Mutating an antibody Fv against a Burkholderiales acyl carrier protein

The binder covers a patch of helices and adjoining loops on an acyl carrier protein from Burkholderiales, a surface with hydrophobic, polar and acidic side chains. Every structure and outcome here is a computed prediction, untested by experiment.

Target: MSNKERYDQVFEKCFSVQPGVLDEKFVYNCIPAWDSVGHMGLIAALEEEFDIMMDTEDIIEFGSYTVGIEKLKKYGVDISA

Starting Fv: VH: QVQLVQSGAEVKKPGSSVKVSCKASGGPFTVIYDSWVRQAPGQGLEWMGWIFPIIGKTNYAQKFQGRVIITADESSNTAYMELNSLKSEDTAVYYCAKLVRPKPENPGSPQYNSTIIWGQGTMVTVSS VL: DIVLTQTPLSLPVSLGDQASISCRSSQSVDLSDVFNEFHWYLQKPGQSPKLLIYKISNRESGVPDRFSGSGSGTDFTLKISRVEAEDLGVYFCSQLYGFLGLTFGAGTKLELK

Backbone model:
Amino acid sequence: MSNKERYDQVFEKCFSVQPGVLDEKFVYNCIPAWDSVGHMGLIAALEEEFDIMMDTEDIIEFGSYTVGIEKLKKYGVDISA
Amino acid sequence: QVQLVQSGAEVKKPGSSVKVSCKASGGPFTVIYDSWVRQAPGQGLEWMGWIFPIIGKTNYAQKFQGRVIITADESSNTAYMELNSLKSEDTAVYYCAKLVRPKPENPGSPQYNSTIIWGQGTMVTVSS
Amino acid sequence: DIVLTQTPLSLPVSLGDQASISCRSSQSVDLSDVFNEFHWYLQKPGQSPKLLIYKISNRESGVPDRFSGSGSGTDFTLKISRVEAEDLGVYFCSQLYGFLGLTFGAGTKLELK
Repeated sequence: MSNKERYDQVFEKCFSVQPGVLDEKFVYNCIPAWDSVGHMGLIAALEEEFDIMMDTEDIIEFGSYTVGIEKLKKYGVDISA
Repeated sequence: QVQLVQSGAEVKKPGSSVKVSCKASGGPFTVIYDSWVRQAPGQGLEWMGWIFPIIGKTNYAQKFQGRVIITADESSNTAYMELNSLKSEDTAVYYCAKLVRPKPENPGSPQYNSTIIWGQGTMVTVSS
Repeated sequence: DIVLTQTPLSLPVSLGDQASISCRSSQSVDLSDVFNEFHWYLQKPGQSPKLLIYKISNRESGVPDRFSGSGSGTDFTLKISRVEAEDLGVYFCSQLYGFLGLTFGAGTKLELK
């Protein structure tokens, strides 16, 4: 699978969302499942999927689907379409 | 129901260390963070630090940086707080507080909301 | 560092009174921020603190509806519409902000006149 497919699958599994909702409007707290608890689950799943350890600043600044794509570049994960 | 049980009271001499445990029980759940808060006699609540077990991150309040170590054992649902180089000013009740999410009993069951649960507290007395 | 300022620090009441406790934060609460949350706790004499109101205005399970939380930005209020004896104790506001952790207000002691 591509890195984008892997990234999208993590989001879809964590939040039980349909394909196609993942865009620049998919942000923290946009659905009830993406709260502080869901956020930590998302980060843990991304760290496991890509075998990375995000620093605390990046975890807090990970406020949206698209911001996450930019953050992962720092860790050598290129999601770009 | 999730319940937190902390280890028993301790009396320590200045310069020594204390390690307090906090075990969660009461059904299947996920622990999001373990937080440690102390309360000196007649005083308010003072946050010491926390651990997020599912991502392995810790952070400590600046006042305790270098003296406190917080760990978690996910297999036993137990968190630990160790405070080193004890002083008389460290005499306090030490609380653990966990943010937990109960797991659904059956697939398709209503999802349970997260909650913050506190332990009963552990009195640590530091005296010469 | 985040500072939470609670007022009053002591609130003498008669049973049946309405009570109002204020908390002001040096850091705005914005629910769009990851890990920027504001809560209220009650600590009864001889007990550990217990979550009362989470995310500004939501009552924890088992909390009577005479308790209400409100506010936005930096200014928050806890109200008790009719104080009962079981409500006596110390109320703490708290803010979770990023990985800086938790900050607590100094507490408001609700006590009988």

Numbering runs sequentially along each chain, not by an antibody scheme. Each mutant is made from, and compared with, the best design so far, called the parent.

1. Heavy-chain I54, in CDR-H2, rests against target M40 and A44. Is I54W a gain or a loss for binding? A predicted loss, so the parent stays. The mutant cannot be placed reliably on the target; tryptophan may be too bulky this close to the helix.

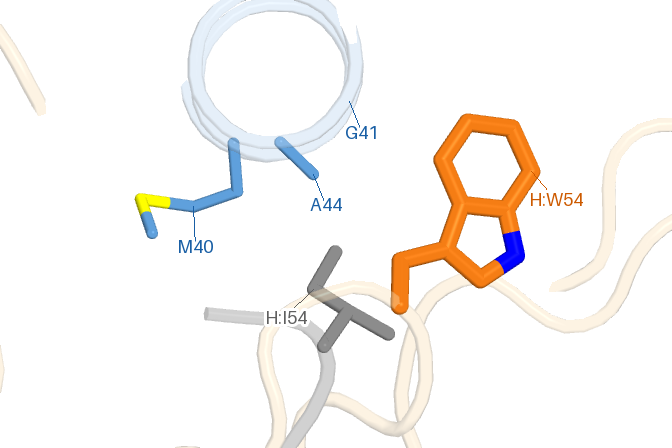
Heavy-chain I54W, with the old side chain gray, the new one orange, and target M40, G41 and A44 blue. Each close-up shows one of several predicted models, with close polar atoms joined by dashes; the text goes by what most predictions agree on, which may be fewer bonds.

2. Light-chain F35, in CDR-L1, lies against target S36, M40 and I60. Is F35S bad news for binding? Yes, predicted binding is far weaker. No dependable pose emerges, probably because small, polar serine leaves this largely hydrophobic spot uncovered.

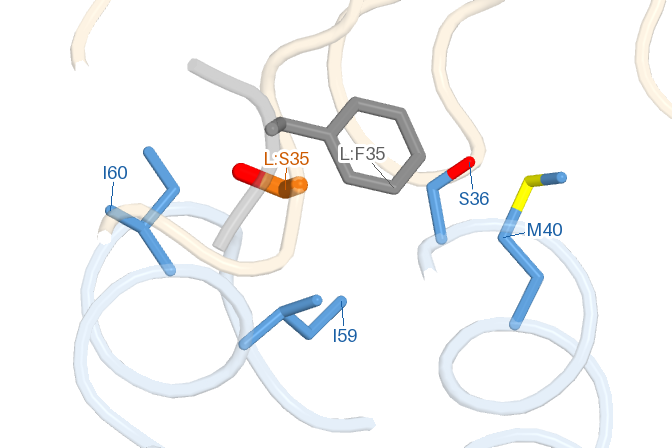
Light-chain F35S beside target S36, M40 and I60.

3. Heavy-chain K57, in CDR-H2, hydrogen-bonds to the target's M54 backbone and contacts its I59. Is binding preserved, improved or reduced by K57S? Reduced, in the prediction. Serine only grazes target T56, apparently too short to reach that backbone, and heavy-chain I54 also loses contact with target M40.

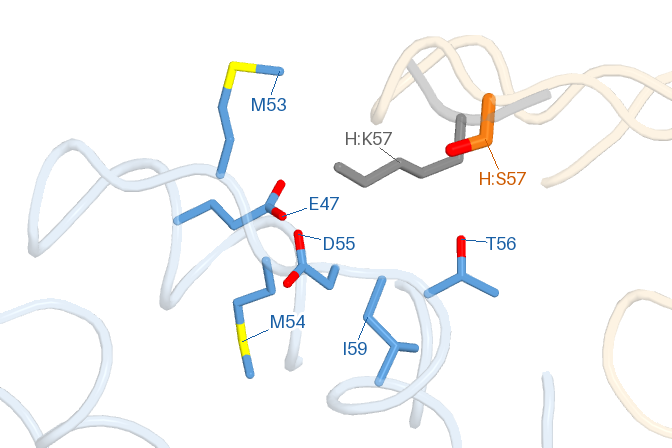
Heavy-chain K57S near target M54, T56 and I59.

4. Heavy-chain I55 (CDR-H2) touches target M40 and A44, heavy-chain K57 holds the target's M54 backbone, and heavy-chain R101 (CDR-H3) meets target V37. Does I55T/K57R/R101G bind more firmly than the parent? No, it is modelled to bind less firmly. Its pose is uncertain. Threonine and glycine may give up useful packing, but no single mutation can be blamed.

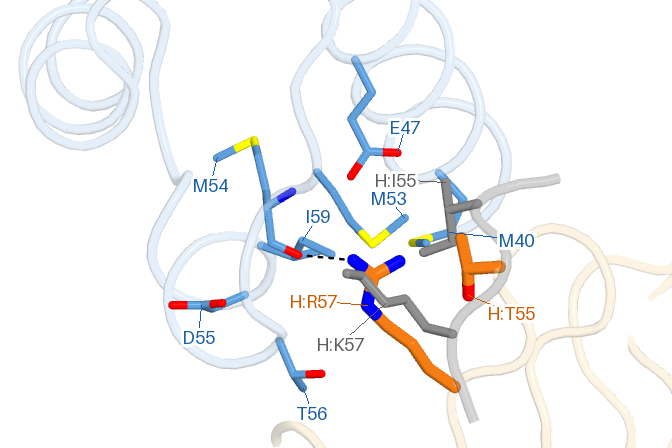
Heavy-chain I55T/K57R with target M40, E47, M54 and I59.

5. Heavy-chain K57 still holds the target's M54 backbone, heavy-chain S114 (CDR-H3) skims target V37, and light-chain F35 covers target S36, M40 and I60. Does heavy-chain K57R/S114Y with light-chain F35L make the binder less sticky? No, it is predicted to be stickier and becomes the parent. Arginine keeps the backbone bond and adds a salt bridge to target E47, tyrosine settles against target V37, and leucine retains target M40 and I60. The salt bridge plausibly helps, though the three effects cannot be separated.

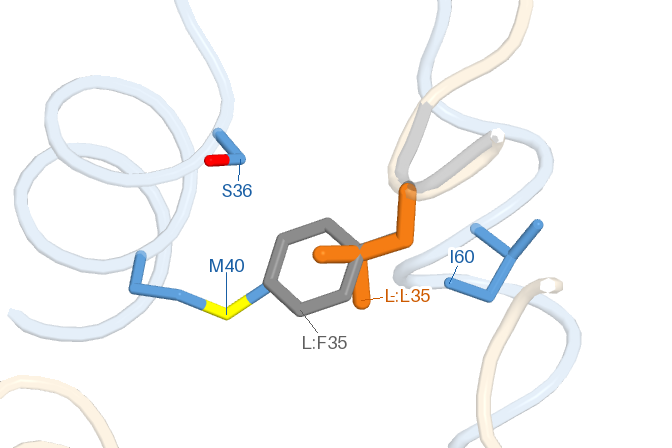
Light-chain F35L beside target S36, M40 and I60.

6. Heavy-chain I55 now sits against target I43 and A44. Is binding enhanced by I55L? No, computed binding is diminished. Leucine touches both residues and target M40 as well, so the contacts do not explain the loss.

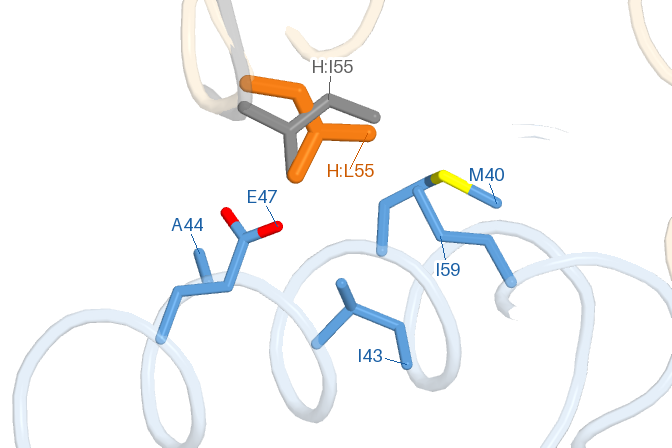
Heavy-chain I55L with target M40, I43 and A44.

7. Heavy-chain R57 engages the target's E47 and M54 backbone, while light-chain L35 meets target M40 and I60. Is heavy-chain R57E with light-chain L35F a gain or a loss? A large predicted loss, without a reliable pose. Since the starting design accommodates this phenylalanine, suspicion falls on glutamate, whose negative charge would repel target E47.

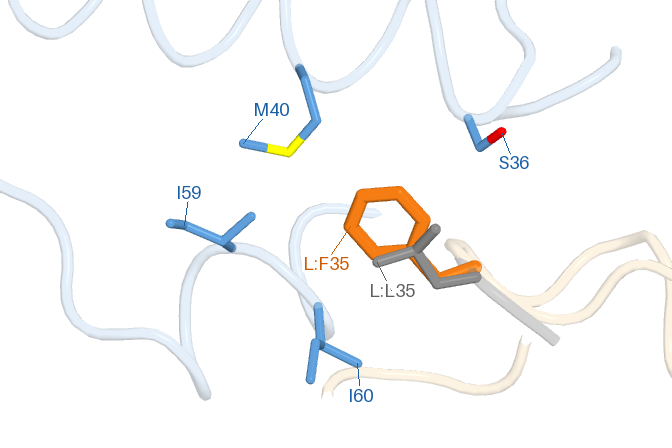
Light-chain L35F near target S36, M40 and I60.

8. In CDR-L1, light-chain L31 hydrogen-bonds through its backbone to target N29, and light-chain D33 brushes target Y28. Light-chain F99 (CDR-L3) spans target M40, T56, I59 and I60. Is L31F/D33S/F99S bad news? Yes, modelled binding drops sharply. The first two positions keep their contacts, but serine at 99 merely grazes target I60. Losing the aromatic ring's broad hydrophobic contact is the likeliest cause.

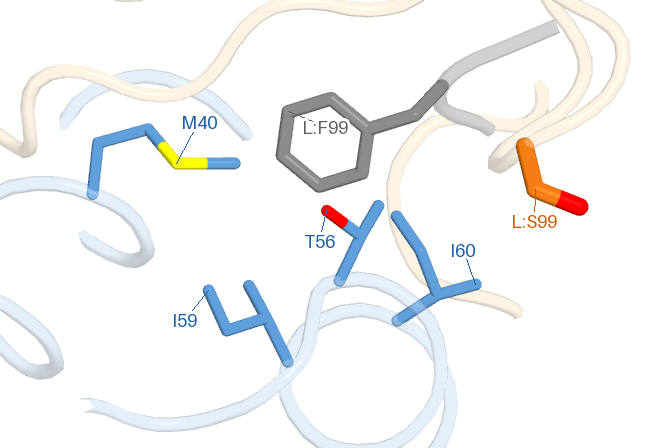
Light-chain F99S with target M40, T56, I59 and I60.

9. Light-chain V34, in CDR-L1, nestles among target Y28, H39 and I60. Is binding preserved, improved or reduced following V34P? Greatly reduced, by prediction. The mutant has no trustworthy placement; proline restricts the backbone and lacks an amide hydrogen, so it may distort the loop.

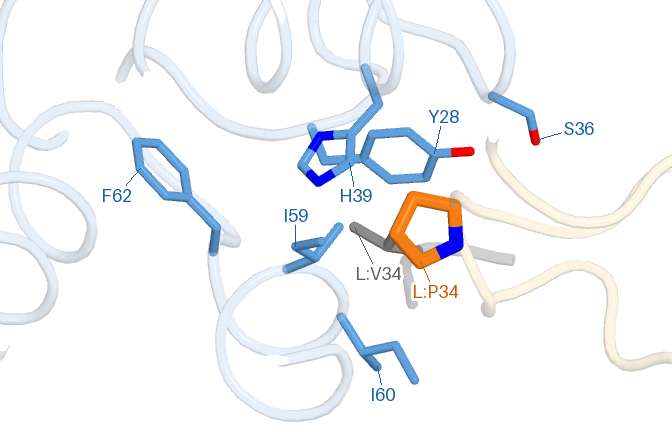
Light-chain V34P among target Y28, H39 and I60.

10. Light-chain K55 (CDR-L2) only just reaches target D35, while light-chain F99 covers target M40, T56, I59 and I60. Does K55A/F99M hold the target more firmly? No, the expected hold is far weaker, and the pose is unresolved. Flexible methionine may be a poor substitute for the flat ring, though removing a positive charge near target D35 could also matter.

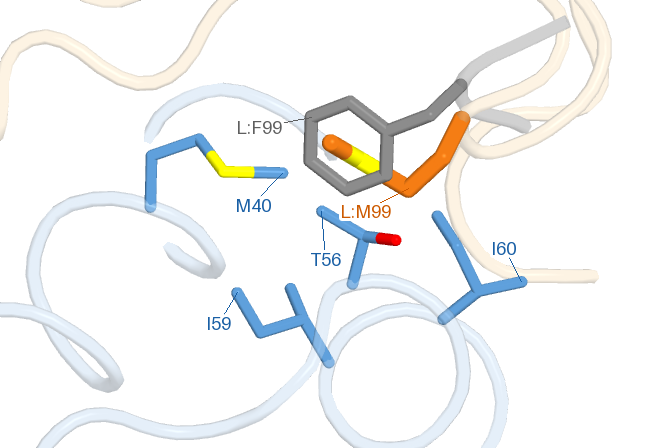
Light-chain F99M, with the mutant laid onto the parent's pose, beside target M40, T56, I59 and I60.

11. Light-chain D33 brushes target Y28, light-chain V34 meets target Y28, H39 and I60, and light-chain L35 meets target M40 and I60. Does D33S/V34L/L35V make the binder less sticky? Yes, much less sticky in the prediction. No convincing pose is found. Positions 34 and 35 both stay hydrophobic, which suggests that shape matters too, although the serine may contribute.

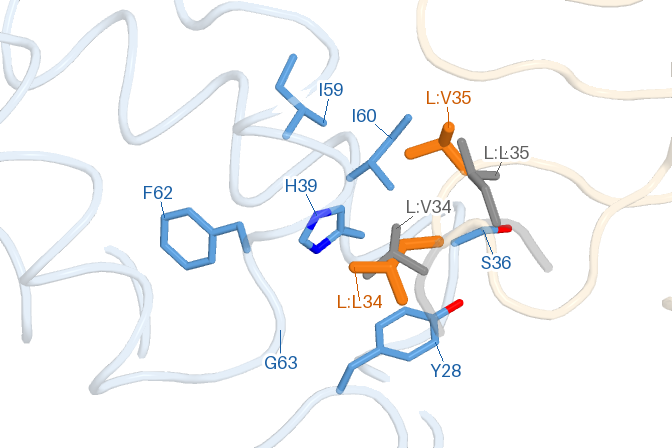
Light-chain V34L/L35V near target Y28, H39 and I60.

12. Heavy-chain Y114 leans on target V37, and light-chain D33 lightly touches target Y28. Is binding enhanced by heavy-chain Y114S with light-chain D33K? Yes, predicted binding is enhanced, and both mutations are carried forward. The restored serine just grazes target D35 and V37, and lysine likewise grazes target Y28, so contacts do not account for the gain. Replacing a negative charge with a positive one may suit this acidic target.

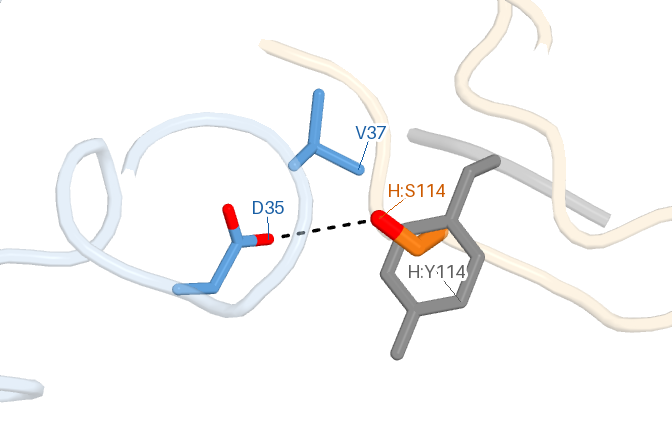
Heavy-chain Y114S beside target D35 and V37.

13. Heavy-chain R101 now forms a salt bridge with target D35 and contacts target V37, while light-chain S32 (CDR-L1) skims target Y28. Is heavy-chain R101Q with light-chain S32M a gain or a loss? Seemingly neither: predicted binding is about the same, and the parent stays. Glutamine keeps target V37 but drops the salt bridge, while methionine lies against target N29. The changes may offset each other.

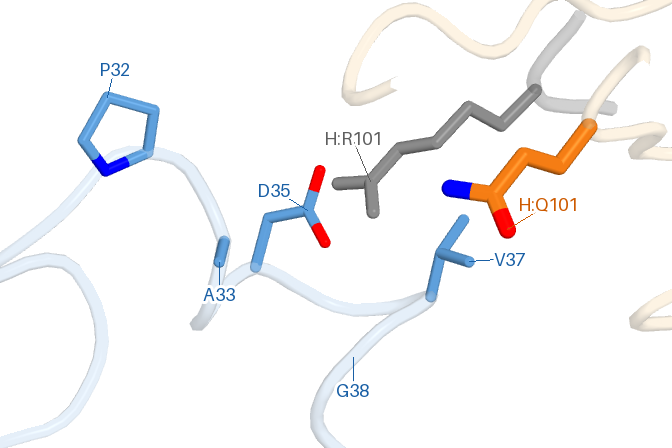
Heavy-chain R101Q near target D35 and V37.

14. Heavy-chain I32 (CDR-H1) touches target V37 and M40, and light-chain V34 touches target Y28, H39 and I60. Is heavy-chain I32M with light-chain V34F bad news? Neither good nor bad for computed binding, so the pair is not kept. Methionine adds target S36, and phenylalanine adds target S36, M40 and I59. However, heavy-chain I55 loses target I43 and light-chain L35 loses target M40, so the larger side chains seem to gain contact at the expense of others.

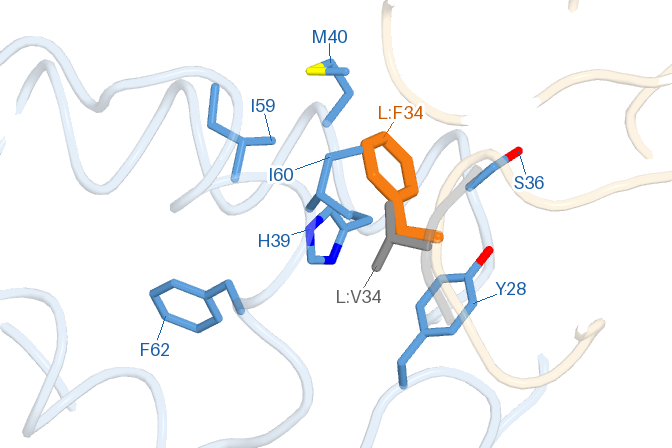
Light-chain V34F among target Y28, H39, M40 and I60.

15. Light-chain L35 rests on target M40 and I60. Is binding preserved, improved or reduced by L35Q? Modelled binding is greatly reduced. Glutamine keeps target M40 but loses target I60. As with serine earlier, a polar group appears ill suited to these hydrophobic neighbors.

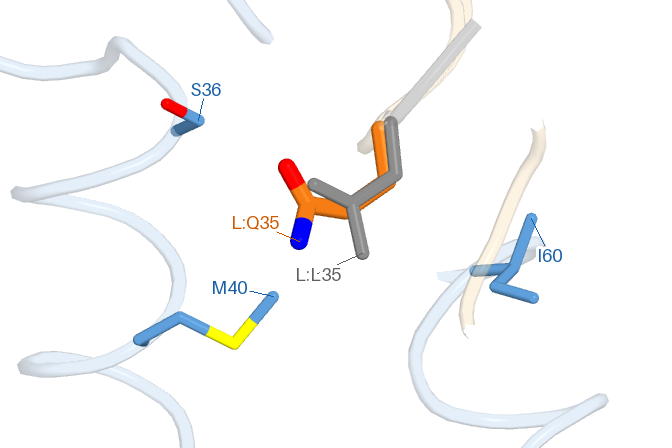
Light-chain L35Q beside target S36, M40 and I60.

16. Heavy-chain I32 lies against target V37 and M40. Does I32N leave the target bound more firmly? Yes, more firmly by prediction, and the mutation is kept. Asparagine gives up target M40 but retains target V37 and hydrogen-bonds to target S36, while heavy-chain T30 gains contact with target V37. Giving the target's serine a polar partner probably helps.

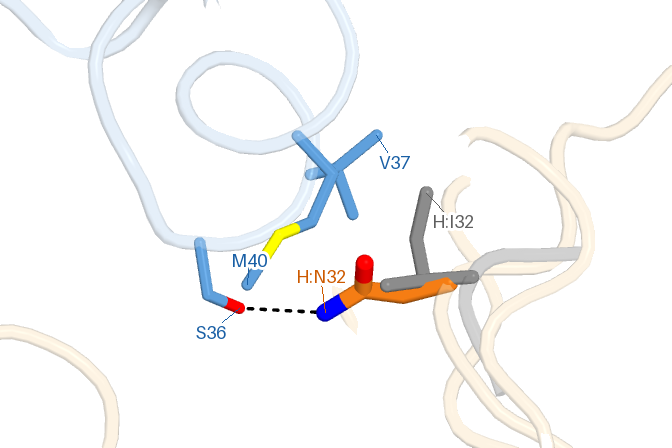
Heavy-chain I32N with target S36, V37 and M40.

The best design carries heavy-chain I32N/K57R and light-chain D33K/F35L. It is predicted to bind far better than the starting Fv, with a confidently modelled interface.

Final Fv: VH: QVQLVQSGAEVKKPGSSVKVSCKASGGPFTVNYDSWVRQAPGQGLEWMGWIFPIIGRTNYAQKFQGRVIITADESSNTAYMELNSLKSEDTAVYYCAKLVRPKPENPGSPQYNSTIIWGQGTMVTVSS VL: DIVLTQTPLSLPVSLGDQASISCRSSQSVDLSKVLNEFHWYLQKPGQSPKLLIYKISNRESGVPDRFSGSGSGTDFTLKISRVEAEDLGVYFCSQLYGFLGLTFGAGTKLELK

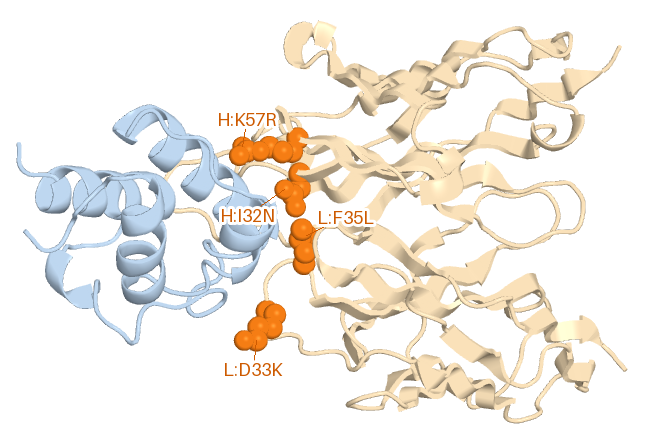
The final complex, with the target pale blue, the binder pale orange, and side chains that differ from the start as orange spheres.

The predictions favor a closely fitted hydrophobic center. Heavy-chain F52, I54 and I55 gather around target M40, with the last also reaching target I43 and A44. Light-chain V34, L35 and F99 surround target I60. Leucine or phenylalanine serves at light-chain 35, and the ring at light-chain 99 looks important, although it is only ever replaced alongside other mutations.

Around that center, they favor matched polar partners: asparagine at heavy-chain 32 for target S36, and a long, positive side chain at heavy-chain 57 for the target's E47 and M54 backbone. Positive charge at heavy-chain 101, facing target D35, and at light-chain 33 may help, on weaker evidence.

They disfavor polar side chains at light-chain 35, proline at light-chain 34, tryptophan at heavy-chain 54, leucine at heavy-chain 55, and a short or, probably, an acidic residue at heavy-chain 57.